# Editing a nanobody against a VCBS domain-containing protein

Target, a VCBS domain-containing protein: VITPHTQGDDKGQVKEDTVLSTQGKLDVSDADAGQAHFQTQSDTAGTYGKFSIDSDGHWRYDLNNNDPTIQALTEGETRTETFTVKSADGTTSTVTITIVGTNDTAVISTGAGQVKEDT

Starting nanobody, numbered sequentially along its chain: QVQLQESGGGSVQAGGSLRLSCVASGSTHKLSAMDWYRQAPGKQRELVAGIFGTDYTTYGDFVKGRFTISRDNAKNTVYLQMDSLKPEDTAVYYCAALRPTRGGEGYMYWGHGTQVTVSS

Computed backbone of the complex, before any changes:
Amino acid sequence: VITPHTQGDDKGQVKEDTVLSTQGKLDVSDADAGQAHFQTQSDTAGTYGKFSIDSDGHWRYDLNNNDPTIQALTEGETRTETFTVKSADGTTSTVTITIVGTNDTAVISTGAGQVKEDT
Amino acid sequence: QVQLQESGGGSVQAGGSLRLSCVASGSTHKLSAMDWYRQAPGKQRELVAGIFGTDYTTYGDFVKGRFTISRDNAKNTVYLQMDSLKPEDTAVYYCAALRPTRGGEGYMYWGHGTQVTVSS
């Protein structure tokens, strides 16, 4: 049986431009005889990013910050995607990633000419 | 609260090598992964390399085996060995660290960045 290491570790959230990666841990139990581990994934392609998981159940998602759909998201808009994980004996579960948009003009600290003077 | 200090940037000729270092200080016991990102003028910040879990690594597609991330957990330091550098690698390189979250909002700490310039 595959379970989140703590509640919510089967979910992650990233935010364009500011939180470009997220990670968590899944556990596997009842896979006696040396099957209490995960089939690894390295840079499994999603729609908006990529997903990796090691044999101990540590996973990460890395957002493609260059994705035009992601860059077009505004504050309050989201996208989701899911990734299937498998234990050594083929038991499956999912990790769900939420991608949150930002107002790309909300923080302008040093870039000359990036903000209109009369808006 | 975590502070990240990058070092090792500079100018090199194409084909050359650089080694970047990033030292984390502060409440580092809560960090779960350390990464390198880069940003060139007019481009979005993008992943270069990350190290997490039991030393599992990931790299940006453009790396193609030229860069190697490693870490020294006793020193809270992550390294990026950059070999076979190309002019396209010119960018500010940022160290980043992730705080573990439980399916909620993630949080990333960012360093100030170190400039890497590769001339042809």

All structures and effects of edits are inferred from computer predictions, not measured.

## Step 1

What do the binder edits S32→M, T58→V, L98→A and T101→D do? S32 hydrogen-bonds to target Q23; T58 bonds to target D43 and K50 and touches R60. L98 lies against target S21–Q23, and T101 grazes target D9 and Q23.

Result: Predicted binding is about the same, so the starting design remains the parent, the best so far. V58 keeps only target R60, and M32 and A98 meet target Q23. A new salt bridge from binder D61 to target K50 may offset lost hydrogen bonds.

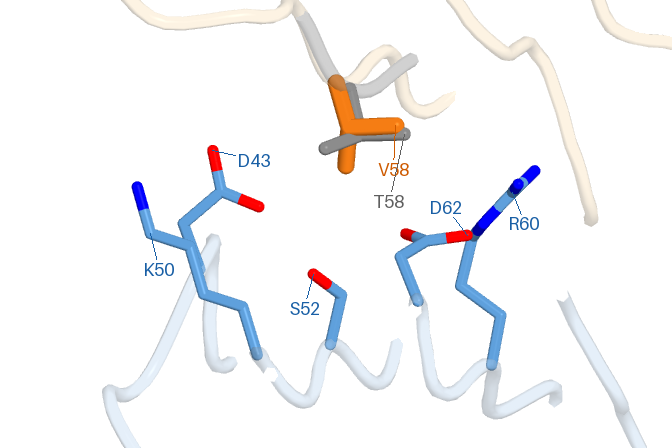
T58→V, old side chain gray and new orange, with target D43, K50 and R60 in blue. Throughout, dashed lines are the polar contacts of just the one model drawn; the text follows the consensus of the predictions, so the two can differ.

## Step 2

Binder G50 grazes target R60, and R102 brushes target T6 and Q7. What follows from G50→D and R102→H?

Result: The calculation strongly disfavors the pair, which yields no reliable pose and is dropped. Aspartate could attract target R60 but may lack room.

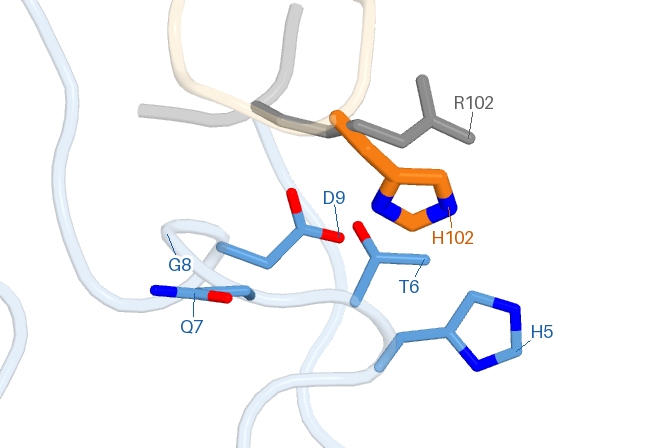
R102→H on the parent's pose, near target T6 and Q7.

## Step 3

How do I51→Y and Y59→H fare? Binder I51 just reaches target R60, while Y59's backbone hydrogen-bonds to target K50.

Result: Predicted binding is stronger, and this becomes the parent. The pose shifts: Y51's backbone bonds to target Q23 and R60, and H59 retains target K50. Since these are backbone bonds, the gain may reflect better seating of the binder's CDR2 loop.

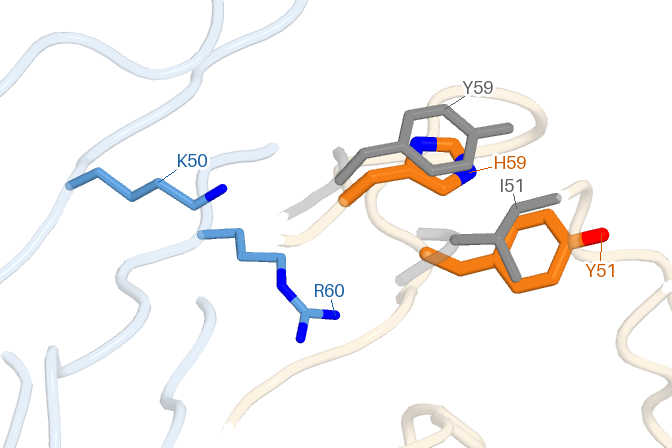
I51→Y and Y59→H with target K50 and R60.

## Step 4

What about D35→S, F52→V, T54→V and Y56→D? Binder D35 forms a salt bridge with target R60, and F52 covers target S52–D54 and R60. T54 skims target D54, and Y56 rests against it.

Result: Predicted binding is far weaker, with no dependable pose, and the parent stays. Plausible causes include losing the salt bridge, shrinking F52 and placing a negative charge beside target D54.

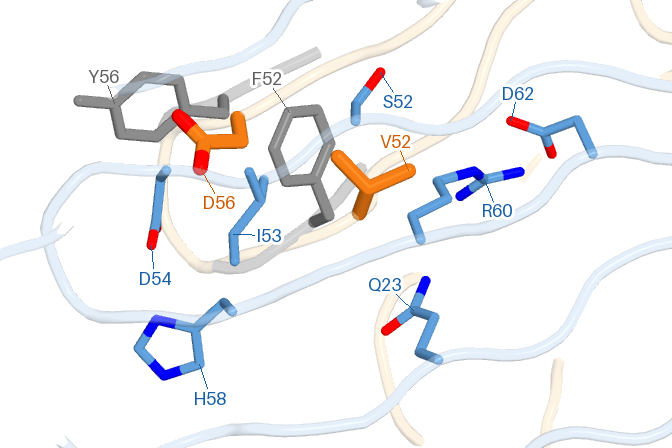
F52→V and Y56→D on the parent's pose, near target S52, D54 and R60.

## Step 5

Binder Y51 bonds through its backbone to target Q23 and R60, while T101 has no lasting contact. What happens with Y51→F and T101→K?

Result: The calculation favors the pair, and both carry forward. F51 keeps the backbone bonds, which need no hydroxyl. K101 brushes target D9 and K11, so attraction to D9 may help, though such faint contacts explain little.

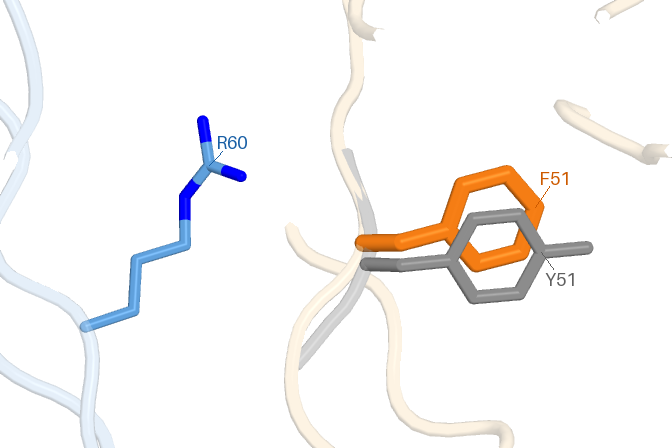
Y51→F beside target R60.

## Step 6

What do A33→S, Y56→K, G104→V and E105→H bring? Binder A33 grazes target Q23, Y56 rests on target D54, G104 skims target Q13, and E105 has no regular partner.

Result: Predicted binding strengthens, giving a new parent. S33 hydrogen-bonds to target Q23, and K56 lies against acidic target D54. V104 covers target K11–Q13, pairing backbones with Q13, to which binder H105 also bonds. Binder K101 gains a salt bridge to target D9 and contacts with target G12 and Q23. A better-anchored CDR3 loop probably contributes, but no edit is isolated.

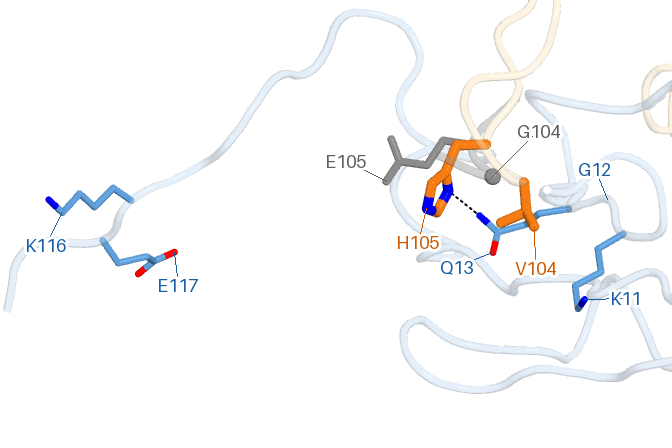
G104→V and E105→H with target K11, G12 and Q13.

## Step 7

Binder S33 hydrogen-bonds to target Q23, and G106 brushes target V19. How do S33→F and G106→K compare?

Result: Predicted binding is weaker, so neither is kept. F33 touches target Q23 without the hydrogen bond, K106 makes only glancing contacts, and binder K101 loses its salt bridge. The added bulk may displace CDR3.

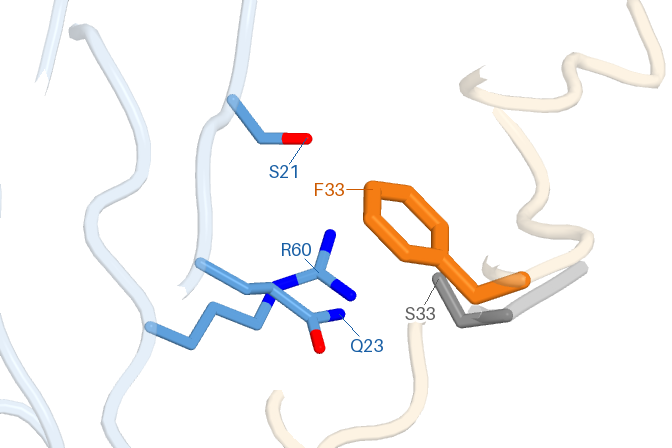
S33→F with target S21, Q23 and R60.

## Step 8

What comes of G53→R and T54→G? Both original binder residues skim target D54, and G53 also brushes target H58.

Result: The pair is strongly disfavored by the calculation and discarded. R53 gains salt bridges to target D54 and D56 and a bond to target H58, but binder S33 and F51 lose their bonds to target Q23. The new pairings may pull CDR2 out of position.

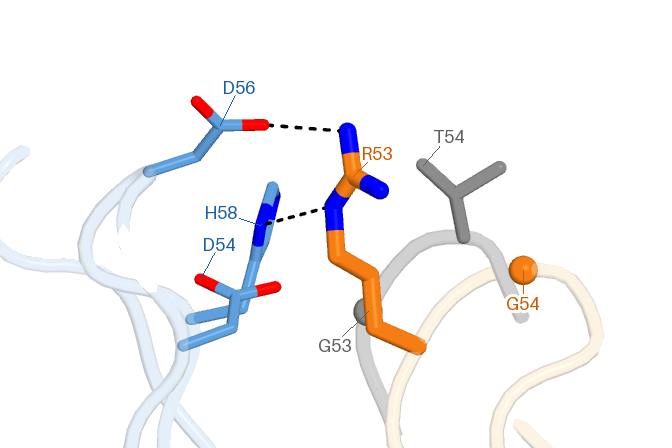
G53→R and T54→G with target D54, D56 and H58.

## Step 9

Binder T54 grazes target D54; T58 bonds to target D43 and K50 and lies against R60. What do T54→I and T58→Y change?

Result: Predicted binding is much weaker, without a credible pose, and the parent stands. Tyrosine may be too large for threonine's place among these charged residues.

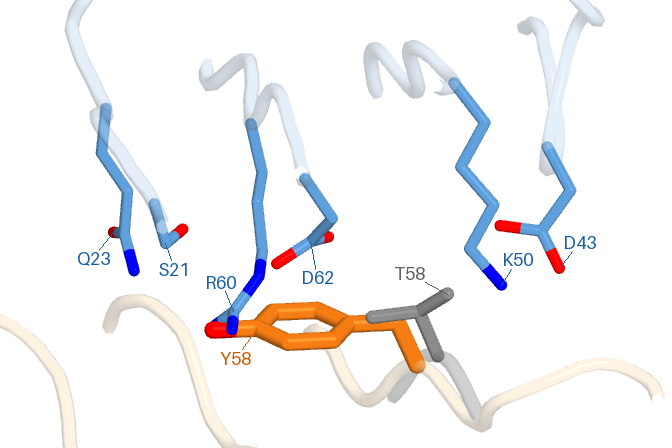
T58→Y on the parent's pose, near target D43, K50 and R60.

## Step 10

How do S33→A, D35→G, T54→L and K56→G fare? Binder S33 bonds to target Q23, and D35 pairs with target R60. K56 touches target D54, as T54 does faintly.

Result: The calculation strongly disfavors the set and finds no reliable pose, so it is dropped. Earlier parents carried A33, making the lost salt bridge a likelier cause, though not an isolated one.

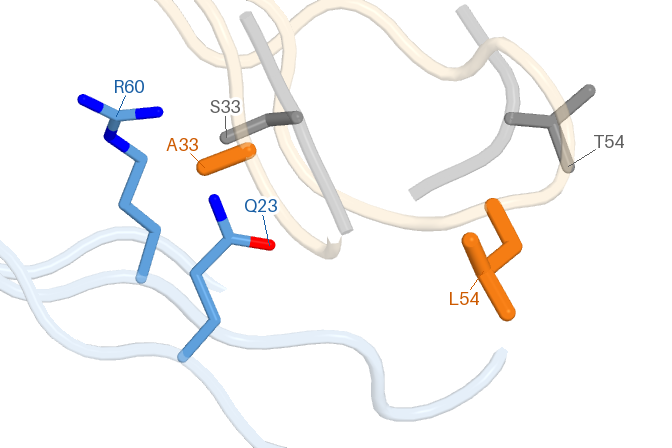
S33→A and T54→L on the parent's pose, with target Q23 and R60.

## Step 11

Binder S33 bonds to target Q23, and G50 just reaches target R60. What follows from S33→L and G50→P?

Result: Far weaker predicted binding leaves the parent in place. L33 touches target Q23 without bonding, and P50 still only grazes target R60. Binder F51 and T58 lose bonds to target Q23 and D43, respectively, perhaps because proline distorts the backbone.

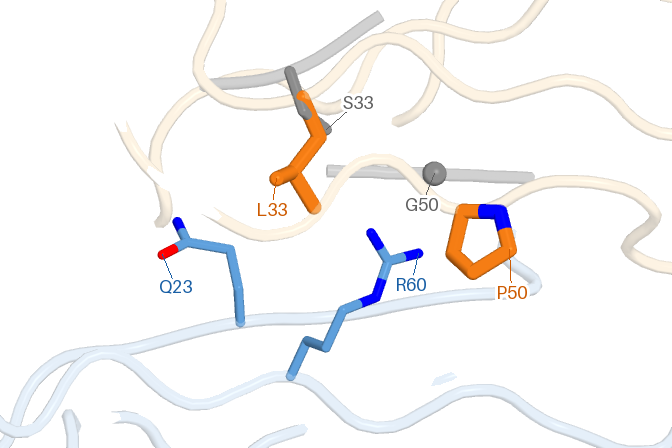
S33→L and G50→P with target Q23 and R60.

## Step 12

What about F51→Y and T58→N? Binder F51's backbone bonds to target Q23 and R60, while T58 engages target D43, K50 and R60.

Result: Predicted binding is much weaker, and neither edit stays. Y51 keeps its bonds. N58 bonds to target D43, S52 and D62 but leaves K50 and R60, and binder H59 also releases target K50. Which partners are held may matter more than how many.

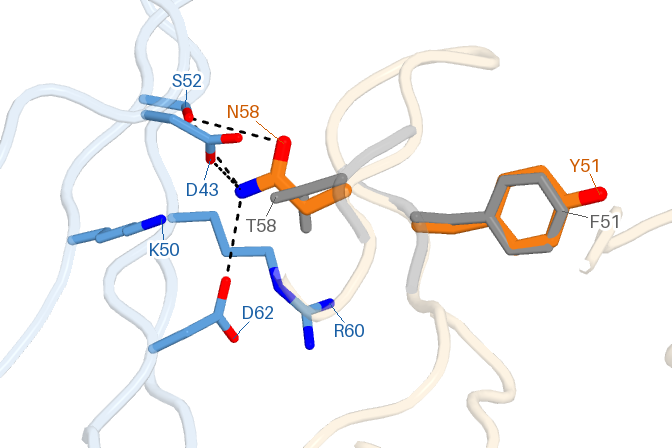
T58→N and F51→Y with target D43, K50, S52 and D62.

## Step 13

Binder F52 rests on target S52, I53 and R60, and V104 on target K11–Q13. G53 skims target D54 and H58, and G103 target Q7 and G8. What do F52→L, G53→S, G103→D and V104→E do?

Result: The set is heavily disfavored by the calculation and dropped. With no trustworthy pose, the cause is unclear; losing the aromatic ring or glycine's flexibility could contribute.

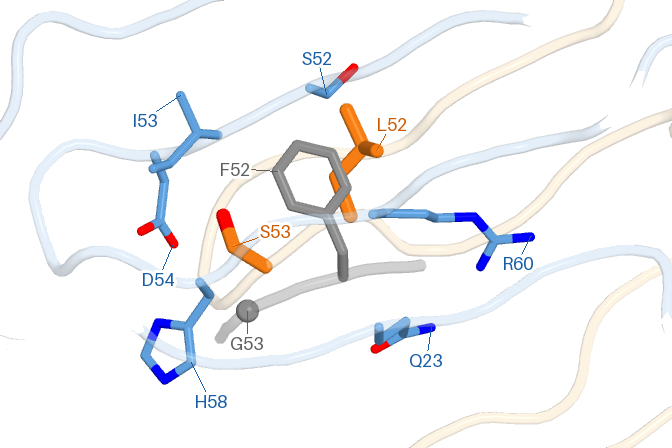
F52→L and G53→S on the parent's pose, near target S52, I53 and R60.

## Step 14

What happens with S32→G, S33→N, G50→D and T58→P? Binder S32 brushes target Q23, and S33 bonds to it. G50 grazes target R60, and T58 engages target D43, K50 and R60.

Result: Predicted binding is far weaker, no convincing pose emerges, and the parent remains. G50→D recurs from step 2, again suggesting crowding, while proline may bend the strand.

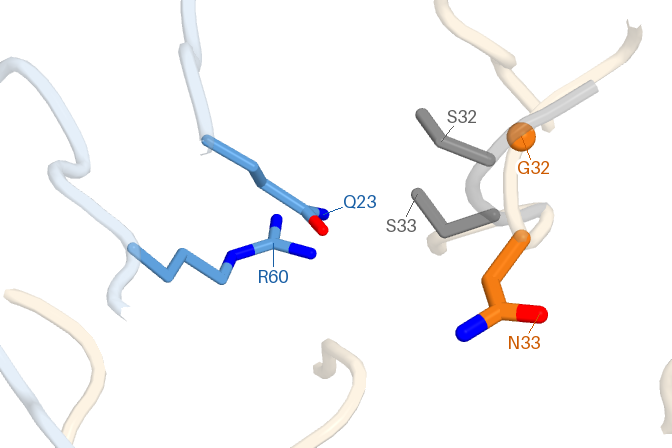
S32→G and S33→N on the parent's pose, with target Q23 and R60.

## Step 15

Binder G53 skims target D54 and H58, and V104 covers target K11–Q13. How do G53→Q and V104→T compare?

Result: The calculation strongly disfavors the pair, which has no dependable pose and is discarded. Threonine resembles valine in shape, so suspicion falls more on replacing G53.

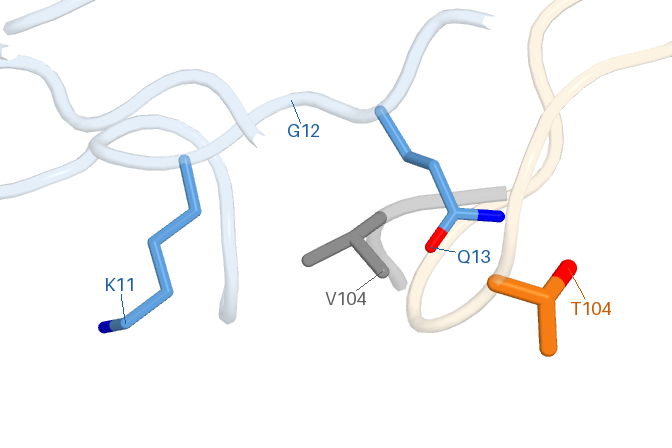
V104→T on the parent's pose, with target K11, G12 and Q13.

## Step 16

What do G53→P and V104→L do at the same binder sites, beside target D54 and H58 and along target K11–Q13?

Result: Predicted binding is much weaker, and the parent holds. P53 meets target Q23 and H58, while L104 keeps only target K11 and loses the backbone pairing. Both loops may fit less well.

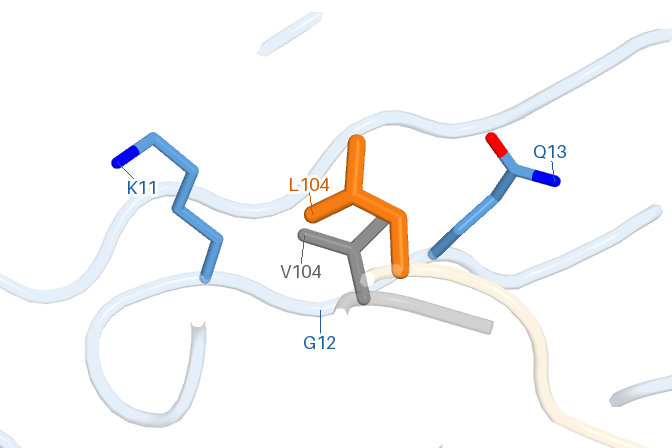
V104→L with target K11, G12 and Q13.

## Step 17

What comes of K56→F, V104→G, G106→Y and M108→A? Binder K56 touches target D54, and V104 covers target K11–Q13. G106 brushes target V19, and M108 rests on target V19 and L20.

Result: Predicted binding is essentially unchanged, and the parent stays. F56 still touches target D54, and G104 preserves the backbone pairing with target Q13. A108 loses target L20 and binder K101 its salt bridge, but Y106's packing against target T22 and Q23 may compensate.

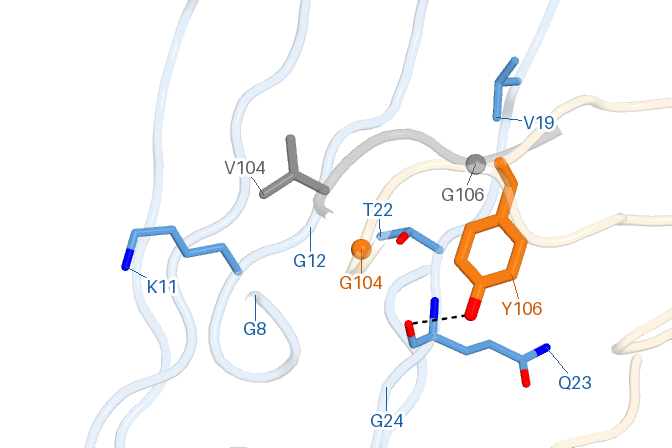
V104→G and G106→Y with target K11, G12, T22 and Q23.

## The resulting design

The best design comes from step 6 and carries A33→S, I51→F, Y56→K, Y59→H, T101→K, G104→V and E105→H. Its predicted binding is far stronger than the start's, and its interface is modelled with confidence.

Sequence: QVQLQESGGGSVQAGGSLRLSCVASGSTHKLSSMDWYRQAPGKQRELVAGFFGTDKTTHGDFVKGRFTISRDNAKNTVYLQMDSLKPEDTAVYYCAALRPKRGVHGYMYWGHGTQVTVSS

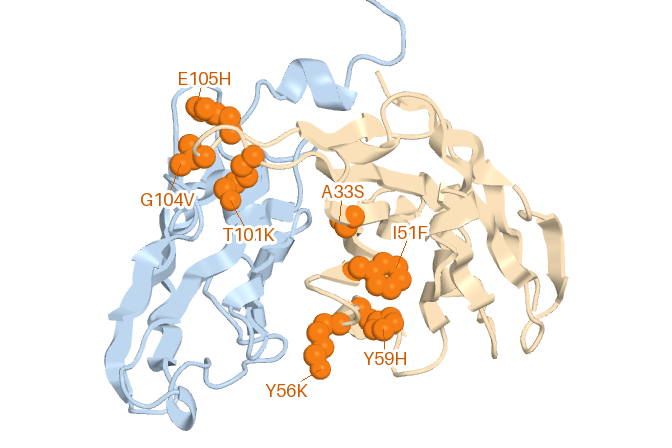
The final complex, target pale blue and binder pale orange, with changed side chains as orange spheres.

## What this target wants

The predictions favor a binder that holds the target's charged strand surface: acidic D35 and aromatic F52 against target R60, small polar T58 between target D43 and K50, and S33's hydroxyl at target Q23. Binder positions 51 and 59 contribute backbone bonds, and 56 accepts lysine or an aromatic ring. Large, hydrophobic binder Y37, M108 and W110 cover target L20.

In CDR3, the favored design places positive K101 at target D9, compact V104 along target K11–Q13, and polar H105 at target Q13.

Edits always came in groups, so individual blame is uncertain. Still, the calculation strongly disfavors every design replacing binder D35, G50, F52, G53 or T54, so faint contact does not make a position safe to edit. The predictions also argue against larger residues at binder position 33, and tyrosine, asparagine or proline at 58, where threonine-shaped valine appears tolerable.